# Substitutions in a minibinder against EspC

The target was the excreted virulence factor EspC from Saccharopolyspora.

Target sequence: MSESVSVSGHQALYVDLDRAPELLAELDGVREKYEAAQDVAYELSRIMPPFGDDVTVEVFRQLGERAQGGERSLFDTAQGMIDWIDGFKAAVQKAIDEHKRIDNETWMA

Starting binder sequence: MSEFKKELFKLLKDVYKILSKIYRRSKDEEIGKLIKKVKNAIKNPDKVSPDDLLDLLIVAKKILKKWVNQ

In silico complex, binder last:
């Protein structure tokens, strides 16, 4: 059974509901990679400069800003992907639940 | 190139600068080997995956933490 699923109103994707558990597991795996990127970004943003000269201190400040310093940082970019994945998973689960409800209902006159 | 891959490269370039500064002062062989890998990835962006870049950043993070925190 294939159903159309839309996330954030961008694209309708066809999802094979019989294989939806595999899709959800694959999305969890992709999500873990974005979480790993956030972990690295968090750690990099907290490394203290090993040398006290102005150039070294500034390079480490720039590293921290690019790792977790705002909406164009690695952390925030990964968060956007995680949010998209979570929305897509929720939509797929909703389609599964609705399909199960329809299958359980008896309708015949 | 995906936006996520672009952000990984931006960060890897900062890491390259930092590793180079530490290498110049320490001549640490492990850092020297990592610099070569990082430089190659930056020069050949079409030959590396986002997973490859993340692995380099993870290794770089471990080495940097060892150098500055302990």
């Amino acid at each position: 059974m294939s159903e159309s699923v839309s996330v954030s109103g961008h694209q309708a994707l066809y999802v094979d509901l019989d294989r939806a558990p595999e899709l959800l597991a694959e999305l969890d795996g992709v999500r873990e990679k974005y979480e790993a990127a956030q972990d690295v970004a968090y750690e990099l943003s907290r490394i203290m400069p090993p040398f006290g000269d102005d150039v070294t201190v500034e390079v480490f400040r720039q590293l921290g800003e690019r790792a977790q310093g705002g909406e164009r940082s690695l952390f925030d970019t990964a968060q956007g992907m995680i949010d998209w994945i979570d929305g897509f998973k929720a939509a797929v689960q909703k389609a599964i639940d609705e399909h199960k409800r329809i299958d359980n209902e008896t309708w015949m006159a | 190139m995906s936006e996520f891959k672009k952000e990984l490269f931006k960060l890897l370039k900062d890491v390259y600068k930092i590793l180079s500064k530490i290498y110049r002062r320490s001549k640490d062989e492990e850092i020297g080997k990592l610099i070569k890998k990082v430089k190659n990835a930056i020069k050949n962006p079409d030959k590396v995956s986002p997973d490859d870049l993340l692995d380099l950043l993870i290794v770089a993070k471990k080495i940097l933490k060892k150098w500055v925190n302990q």

All structures and effects on binding described here were computed by a structure prediction model, not measured in a laboratory.

Step 1. The starting design, the first parent, received R25H/K65R. On binder helix 1, R25 had touched target F51 and formed a salt bridge with D53; on helix 3, K65 had paired with target E43 and touched I47. With these substitutions, predicted engagement with the target was impaired, and the parent stayed. R65 kept the lysine's contacts, while H25 kept F51 but lost the salt bridge. Neither substitution could be blamed individually.

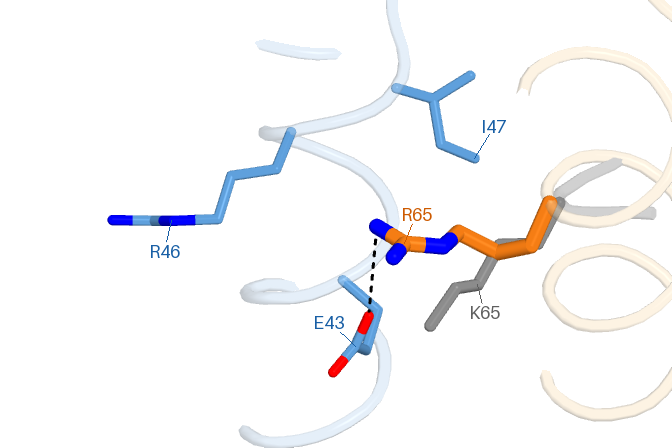
K65R beside target E43, R46 and I47, with the old side chain gray, the new one orange and target residues blue. In every panel, a dashed line is a polar contact in that particular model; a bond that most other predictions lack is treated as absent in the text.

Step 2. E7F replaced a helix 1 glutamate that lay against target L74 and T77. The change hurt predicted binding and was dropped. The variant could not be placed reliably on the target, perhaps because a rigid aromatic ring fitted poorly where a flexible, charged side chain had been.

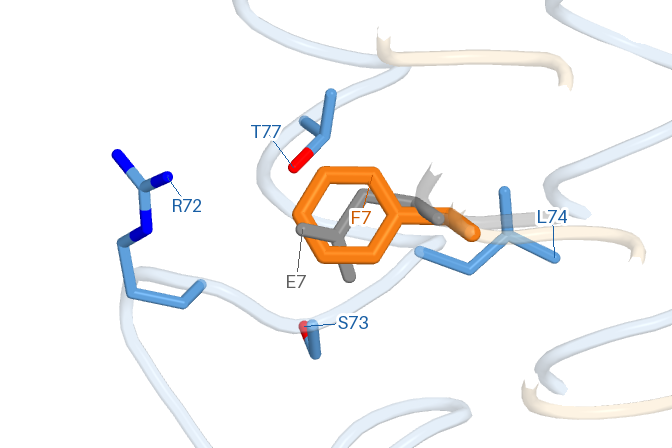
E7F near target R72, S73, L74 and T77.

Step 3. L11D/K17E altered helix 1, where L11 had nestled among target L44, L63, R66, A67 and L74, and K17 had sat near the like-charged target R66. Predicted affinity was reduced, so the parent stayed. No dependable binding pose emerged. A carboxylate in the leucine's largely nonpolar pocket was the likelier cause, although the substitutions were not separated.

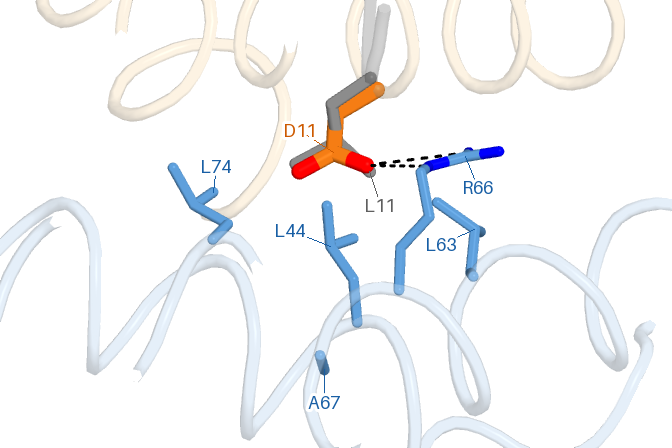
L11D among target L44, L63, R66, A67 and L74.

Step 4. K21A shortened a helix 1 lysine that had formed a salt bridge with target D53, touched V55 and T56, and hydrogen-bonded to T56. The variant beat the parent on predicted affinity and replaced it. A21 only grazed target F51, and binder K10 came near the like-charged target R72. These contacts did not explain the gain.

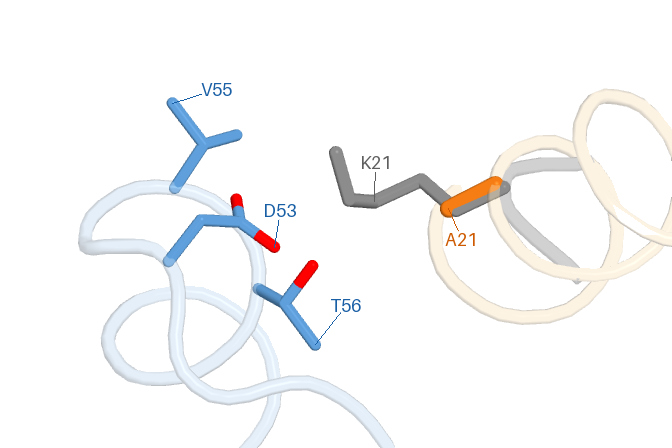
K21A beside target D53, V55 and T56.

Step 5. I22Y/I58Q changed two isoleucines: I22 on helix 1 had rested on target P50 and F51, and I58 on helix 3 on target V40. Modelled engagement weakened, and the pair was discarded. Q58 still reached V40, but Y22 made no consistent contact, and binder W67 now met P50 and F51. Tyrosine may have been too bulky for this loop, or glutamine too polar for the valine.

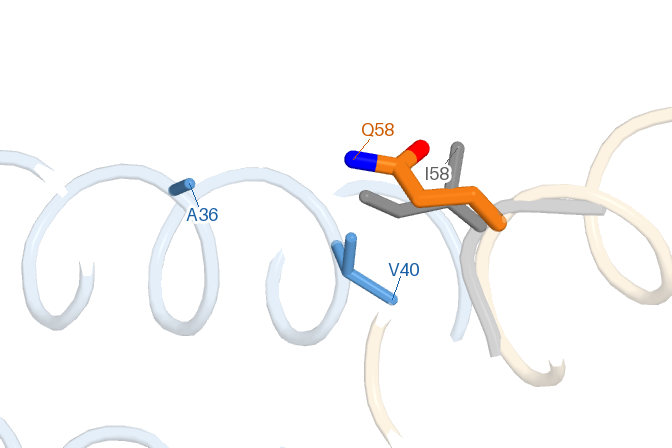
I58Q beside target A36 and V40.

Step 6. L11E/K61M replaced the leucine in the pocket around target L44 and L74, along with a helix 3 lysine that had paired with target E43 and touched L44. The change hurt predicted binding severely and was dropped. The model found no convincing pose. Burying a negative charge at position 11 was a plausible cause, possibly compounded by removing the lysine's charge.

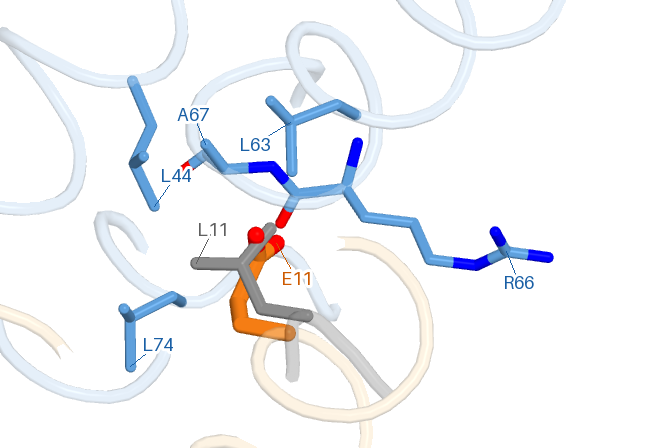
L11E among target L44, L63, R66, A67 and L74.

Step 7. I18S put a small polar residue on helix 1 where isoleucine had contacted target V59, F60 and L63. Computed affinity improved, and the variant became the parent. S18 touched only F60, while binder K10, K17 and I22 gained contacts with target R66, V59 and F60, respectively. Binder F4 lost target T77, and binder E7 lost L74. The smaller side chain may have let the helix settle differently.

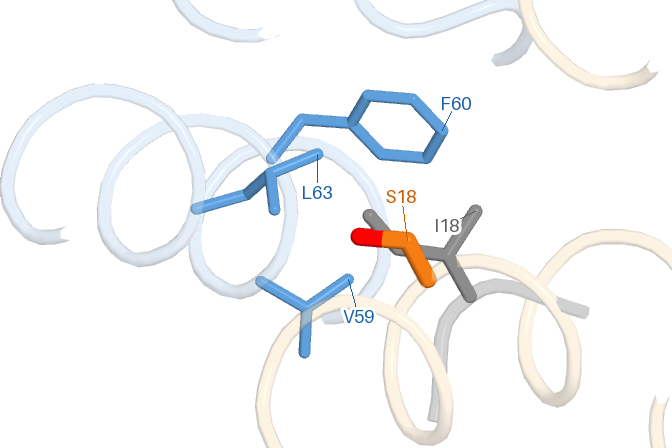
I18S beside target V59, F60 and L63.

Step 8. L8K/L64K exchanged leucines that had touched target L74 (L8, helix 1) and target I47 and F60 (L64, helix 3). The variant lost heavily to the parent on predicted affinity and was set aside. It had no reliable pose. Both lysines put charge at nonpolar contacts, so either could have been responsible.

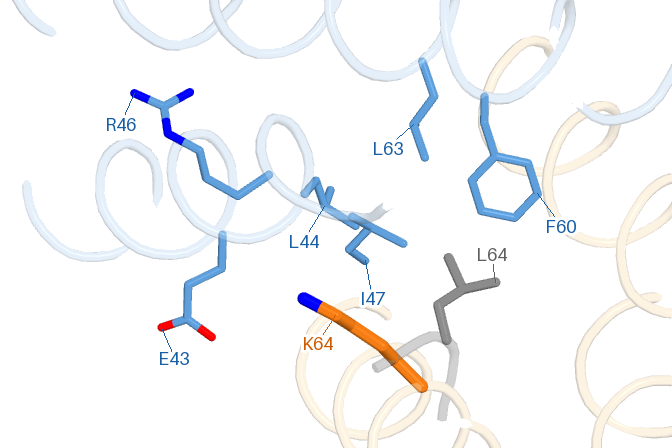
L64K, overlaid on the parent's pose, with target E43, L44, R46, I47, F60 and L63.

Step 9. K17Y replaced a helix 1 lysine lying against target V59. Predicted engagement was essentially preserved, and the parent was retained. Y17 touched the same valine, suggesting that the ring added little to what the lysine's aliphatic stem supplied.

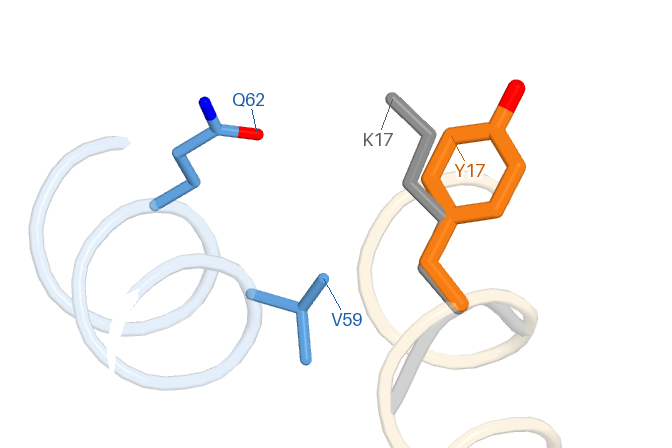
K17Y beside target V59 and Q62.

Step 10. In K10N/L57R, the helix 1 lysine had contacted target R66, and the helix 3 leucine had just brushed target V40. The change hurt modelled binding and was dropped. N10 kept R66, and R57 lay against V40 and formed a salt bridge with target E43. Despite some new contacts elsewhere, binder L54 lost target A36 and A37, and binder I58 lost V40. A shift of helix 3 may have cost more than the salt bridge returned.

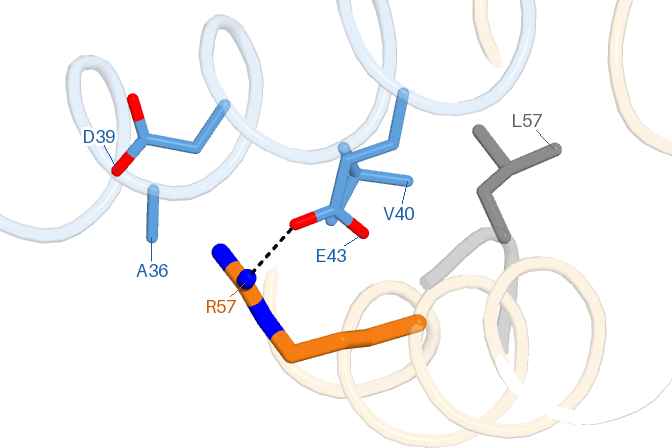
L57R with target A36, D39, V40 and E43, the parent overlaid on the variant's pose.

Step 11. F4Q/L11W altered helix 1, where F4 had contacted target Y34, A37, L74 and A78, and L11 target L44, R66, A67 and L74. Predicted affinity was sharply reduced, so the parent stayed. The binder's placement became uncertain. Glutamine probably covered the nonpolar patch poorly, and tryptophan may have overfilled the leucine's pocket, but neither effect was isolated.

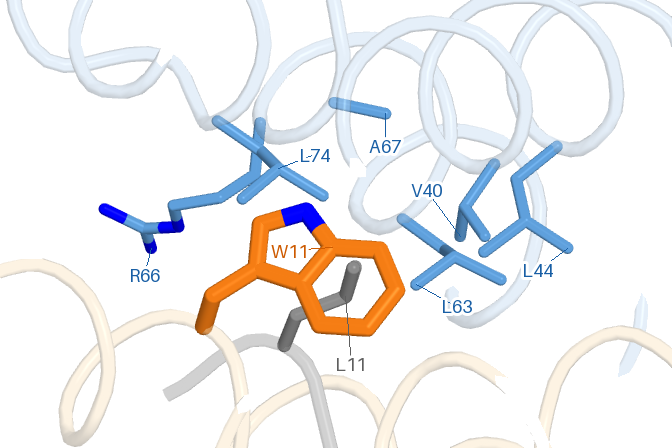
L11W among target V40, L44, L63, R66, A67 and L74.

Step 12. R25N/L64I replaced the arginine that met target F51 and D53 and the leucine that met target I47 and F60. The variant roughly tied on predicted affinity and was not adopted. I64 kept the leucine's partners, as suited a similar side chain. N25 kept F51 without the salt bridge, and binder W67 replaced I22 against target P50. The bridge appeared dispensable in this combination.

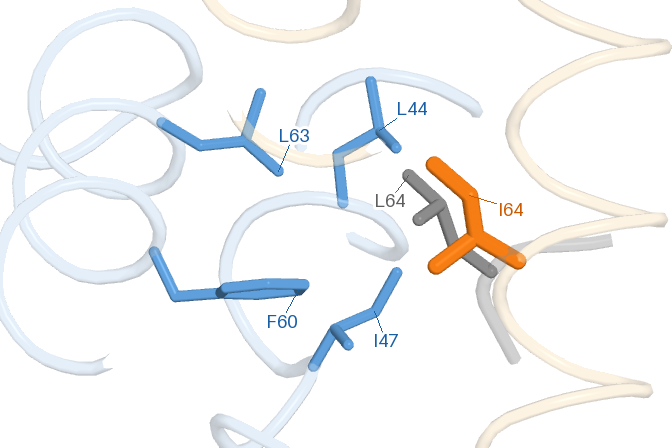
L64I near target L44, I47, F60 and L63.

Step 13. R25M changed only that arginine, with its F51 contact and D53 salt bridge on the target loop. Modelled engagement was greatly impaired, and the parent stayed. M25 still touched F51 but could not pair with D53. Since asparagine had also lacked the bridge, the contacts did not explain so large a loss; a nonpolar side chain beside the aspartate may have mattered.

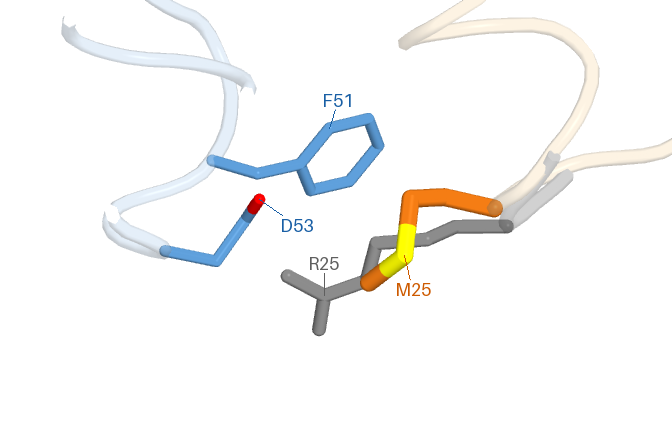
R25M beside target F51 and D53.

Step 14. L57I swapped the helix 3 leucine that skimmed target V40 for its isomer. The change was about neutral for predicted binding and was not kept. I57 met V40 more fully, and binder K61 also reached it, but the extra packing apparently added little.

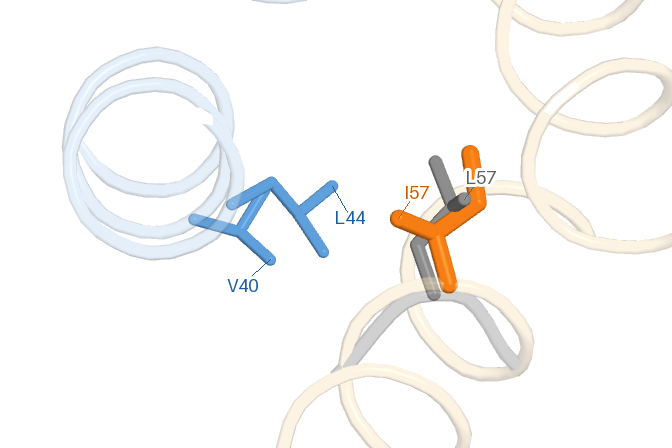
L57I beside target V40 and L44.

Step 15. K17R kept the positive charge at the helix 1 position touching target V59. Computed affinity was essentially unchanged, and the parent stayed. R17 made the same contact as lysine and tyrosine, suggesting a tolerant position.

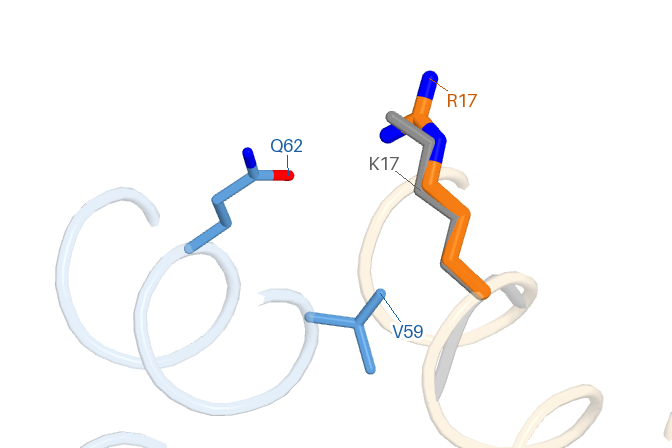
K17R beside target V59 and Q62.

Step 16. L8F/V68Q changed L8, which had touched target L74, and V68, which had rested on target I47, M48 and P50 from the end of helix 3. The variant won on predicted affinity and became the parent. F8 kept L74, and Q68 hydrogen-bonded to the M48 backbone. Binder E7 gained a salt bridge with target R72, binder F4 and L57 packed against target T77 and V40, and binder K17 left V59. The amide may have suited the loop's available backbone, and the ring may have added nonpolar cover, but their contributions were not separated.

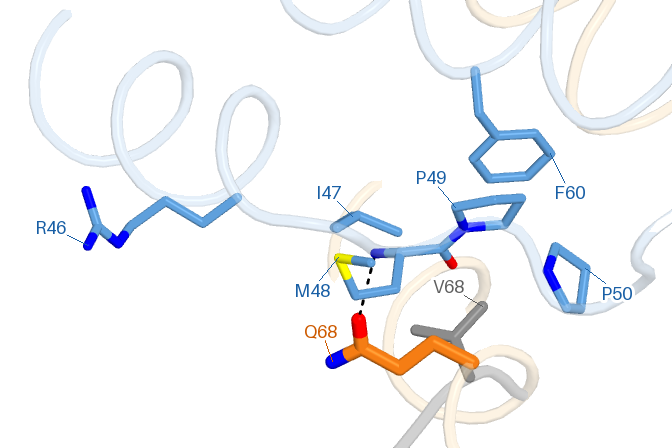
V68Q near target R46, I47, M48, P49, P50 and F60.

Step 17. L64R placed a charge on helix 3 where leucine had contacted target I47 and F60. Predicted engagement was impaired, and the substitution was dropped. R64 kept I47 and paired with target E43, but lost F60 and approached the positive target R46. Binder D51 lost its salt bridge to target K33, and binder L54 left target A36 and A37. Repulsion and lost packing probably outweighed the new pairing.

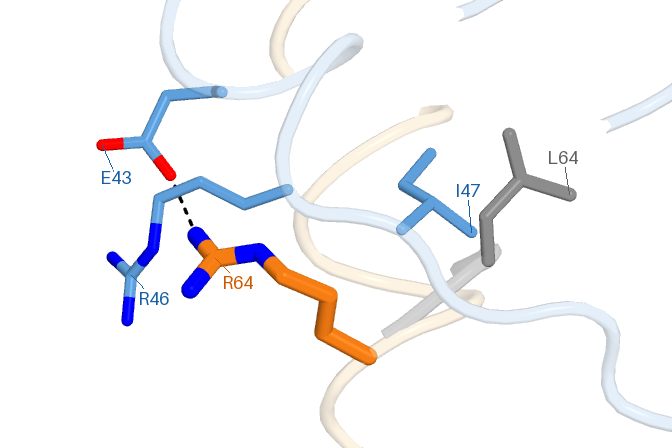
L64R with target E43, R46 and I47, the parent overlaid on the variant's pose.

Step 18. D14N neutralized a helix 1 aspartate that had touched target L63 and formed a salt bridge with R66. The change made little difference to predicted binding and was not kept. N14 touched both residues and hydrogen-bonded to R66, which plausibly compensated for the salt bridge.

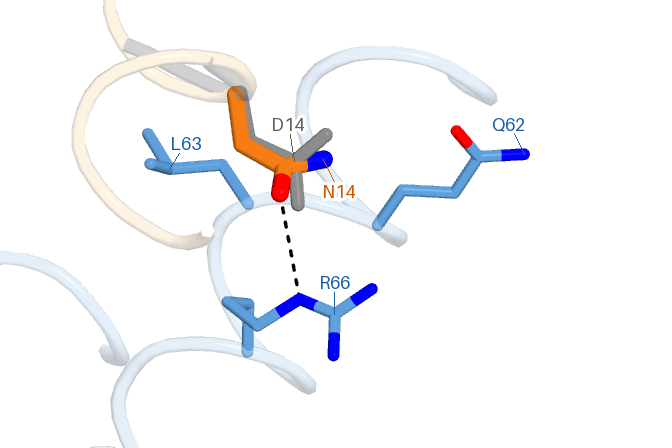
D14N beside target Q62, L63 and R66.

The best design came from step 16 and carried L8F/I18S/K21A/V68Q. Its predicted binding was far better than that of the starting design, and its interface was modelled with confidence.

Final binder sequence: MSEFKKEFFKLLKDVYKSLSAIYRRSKDEEIGKLIKKVKNAIKNPDKVSPDDLLDLLIVAKKILKKWQNQ

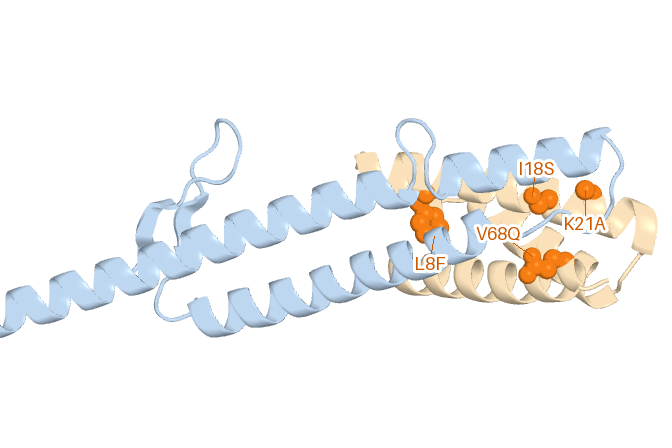
The final complex, with the target pale blue, the binder pale orange and side chains that differ from the start as orange spheres.

Overall, the predictions favored a nonpolar face spanning binder helices 1 and 3. On helix 1, this meant F4 and a hydrophobic residue at position 8 around target L74, leucine at 11 between target L44 and A67, and I22 against target P50 and F60. On helix 3, L54, L57 and I58 covered target A36, A37 and V40, with leucine or isoleucine at 64 against target I47 and F60. Small side chains were favored at binder positions 18 and 21. Glutamine at 68, reaching the target M48 backbone, was favored together with F8.

Around this face, the preferred design paired binder E3 and E7 with target R72, D14 with target R66, R25 with target D53, D51 with target K33, and K61 and K65 with target E43. Binder position 14 also accepted asparagine, and 17 tyrosine or arginine. The predictions disfavored phenylalanine at 7, methionine at 25 and arginine at 64. Paired substitutions argued, less directly, against charge at 8 or 11, extra bulk at 11 or 22, a polar residue at 4, and new salt bridges gained at the expense of nonpolar packing.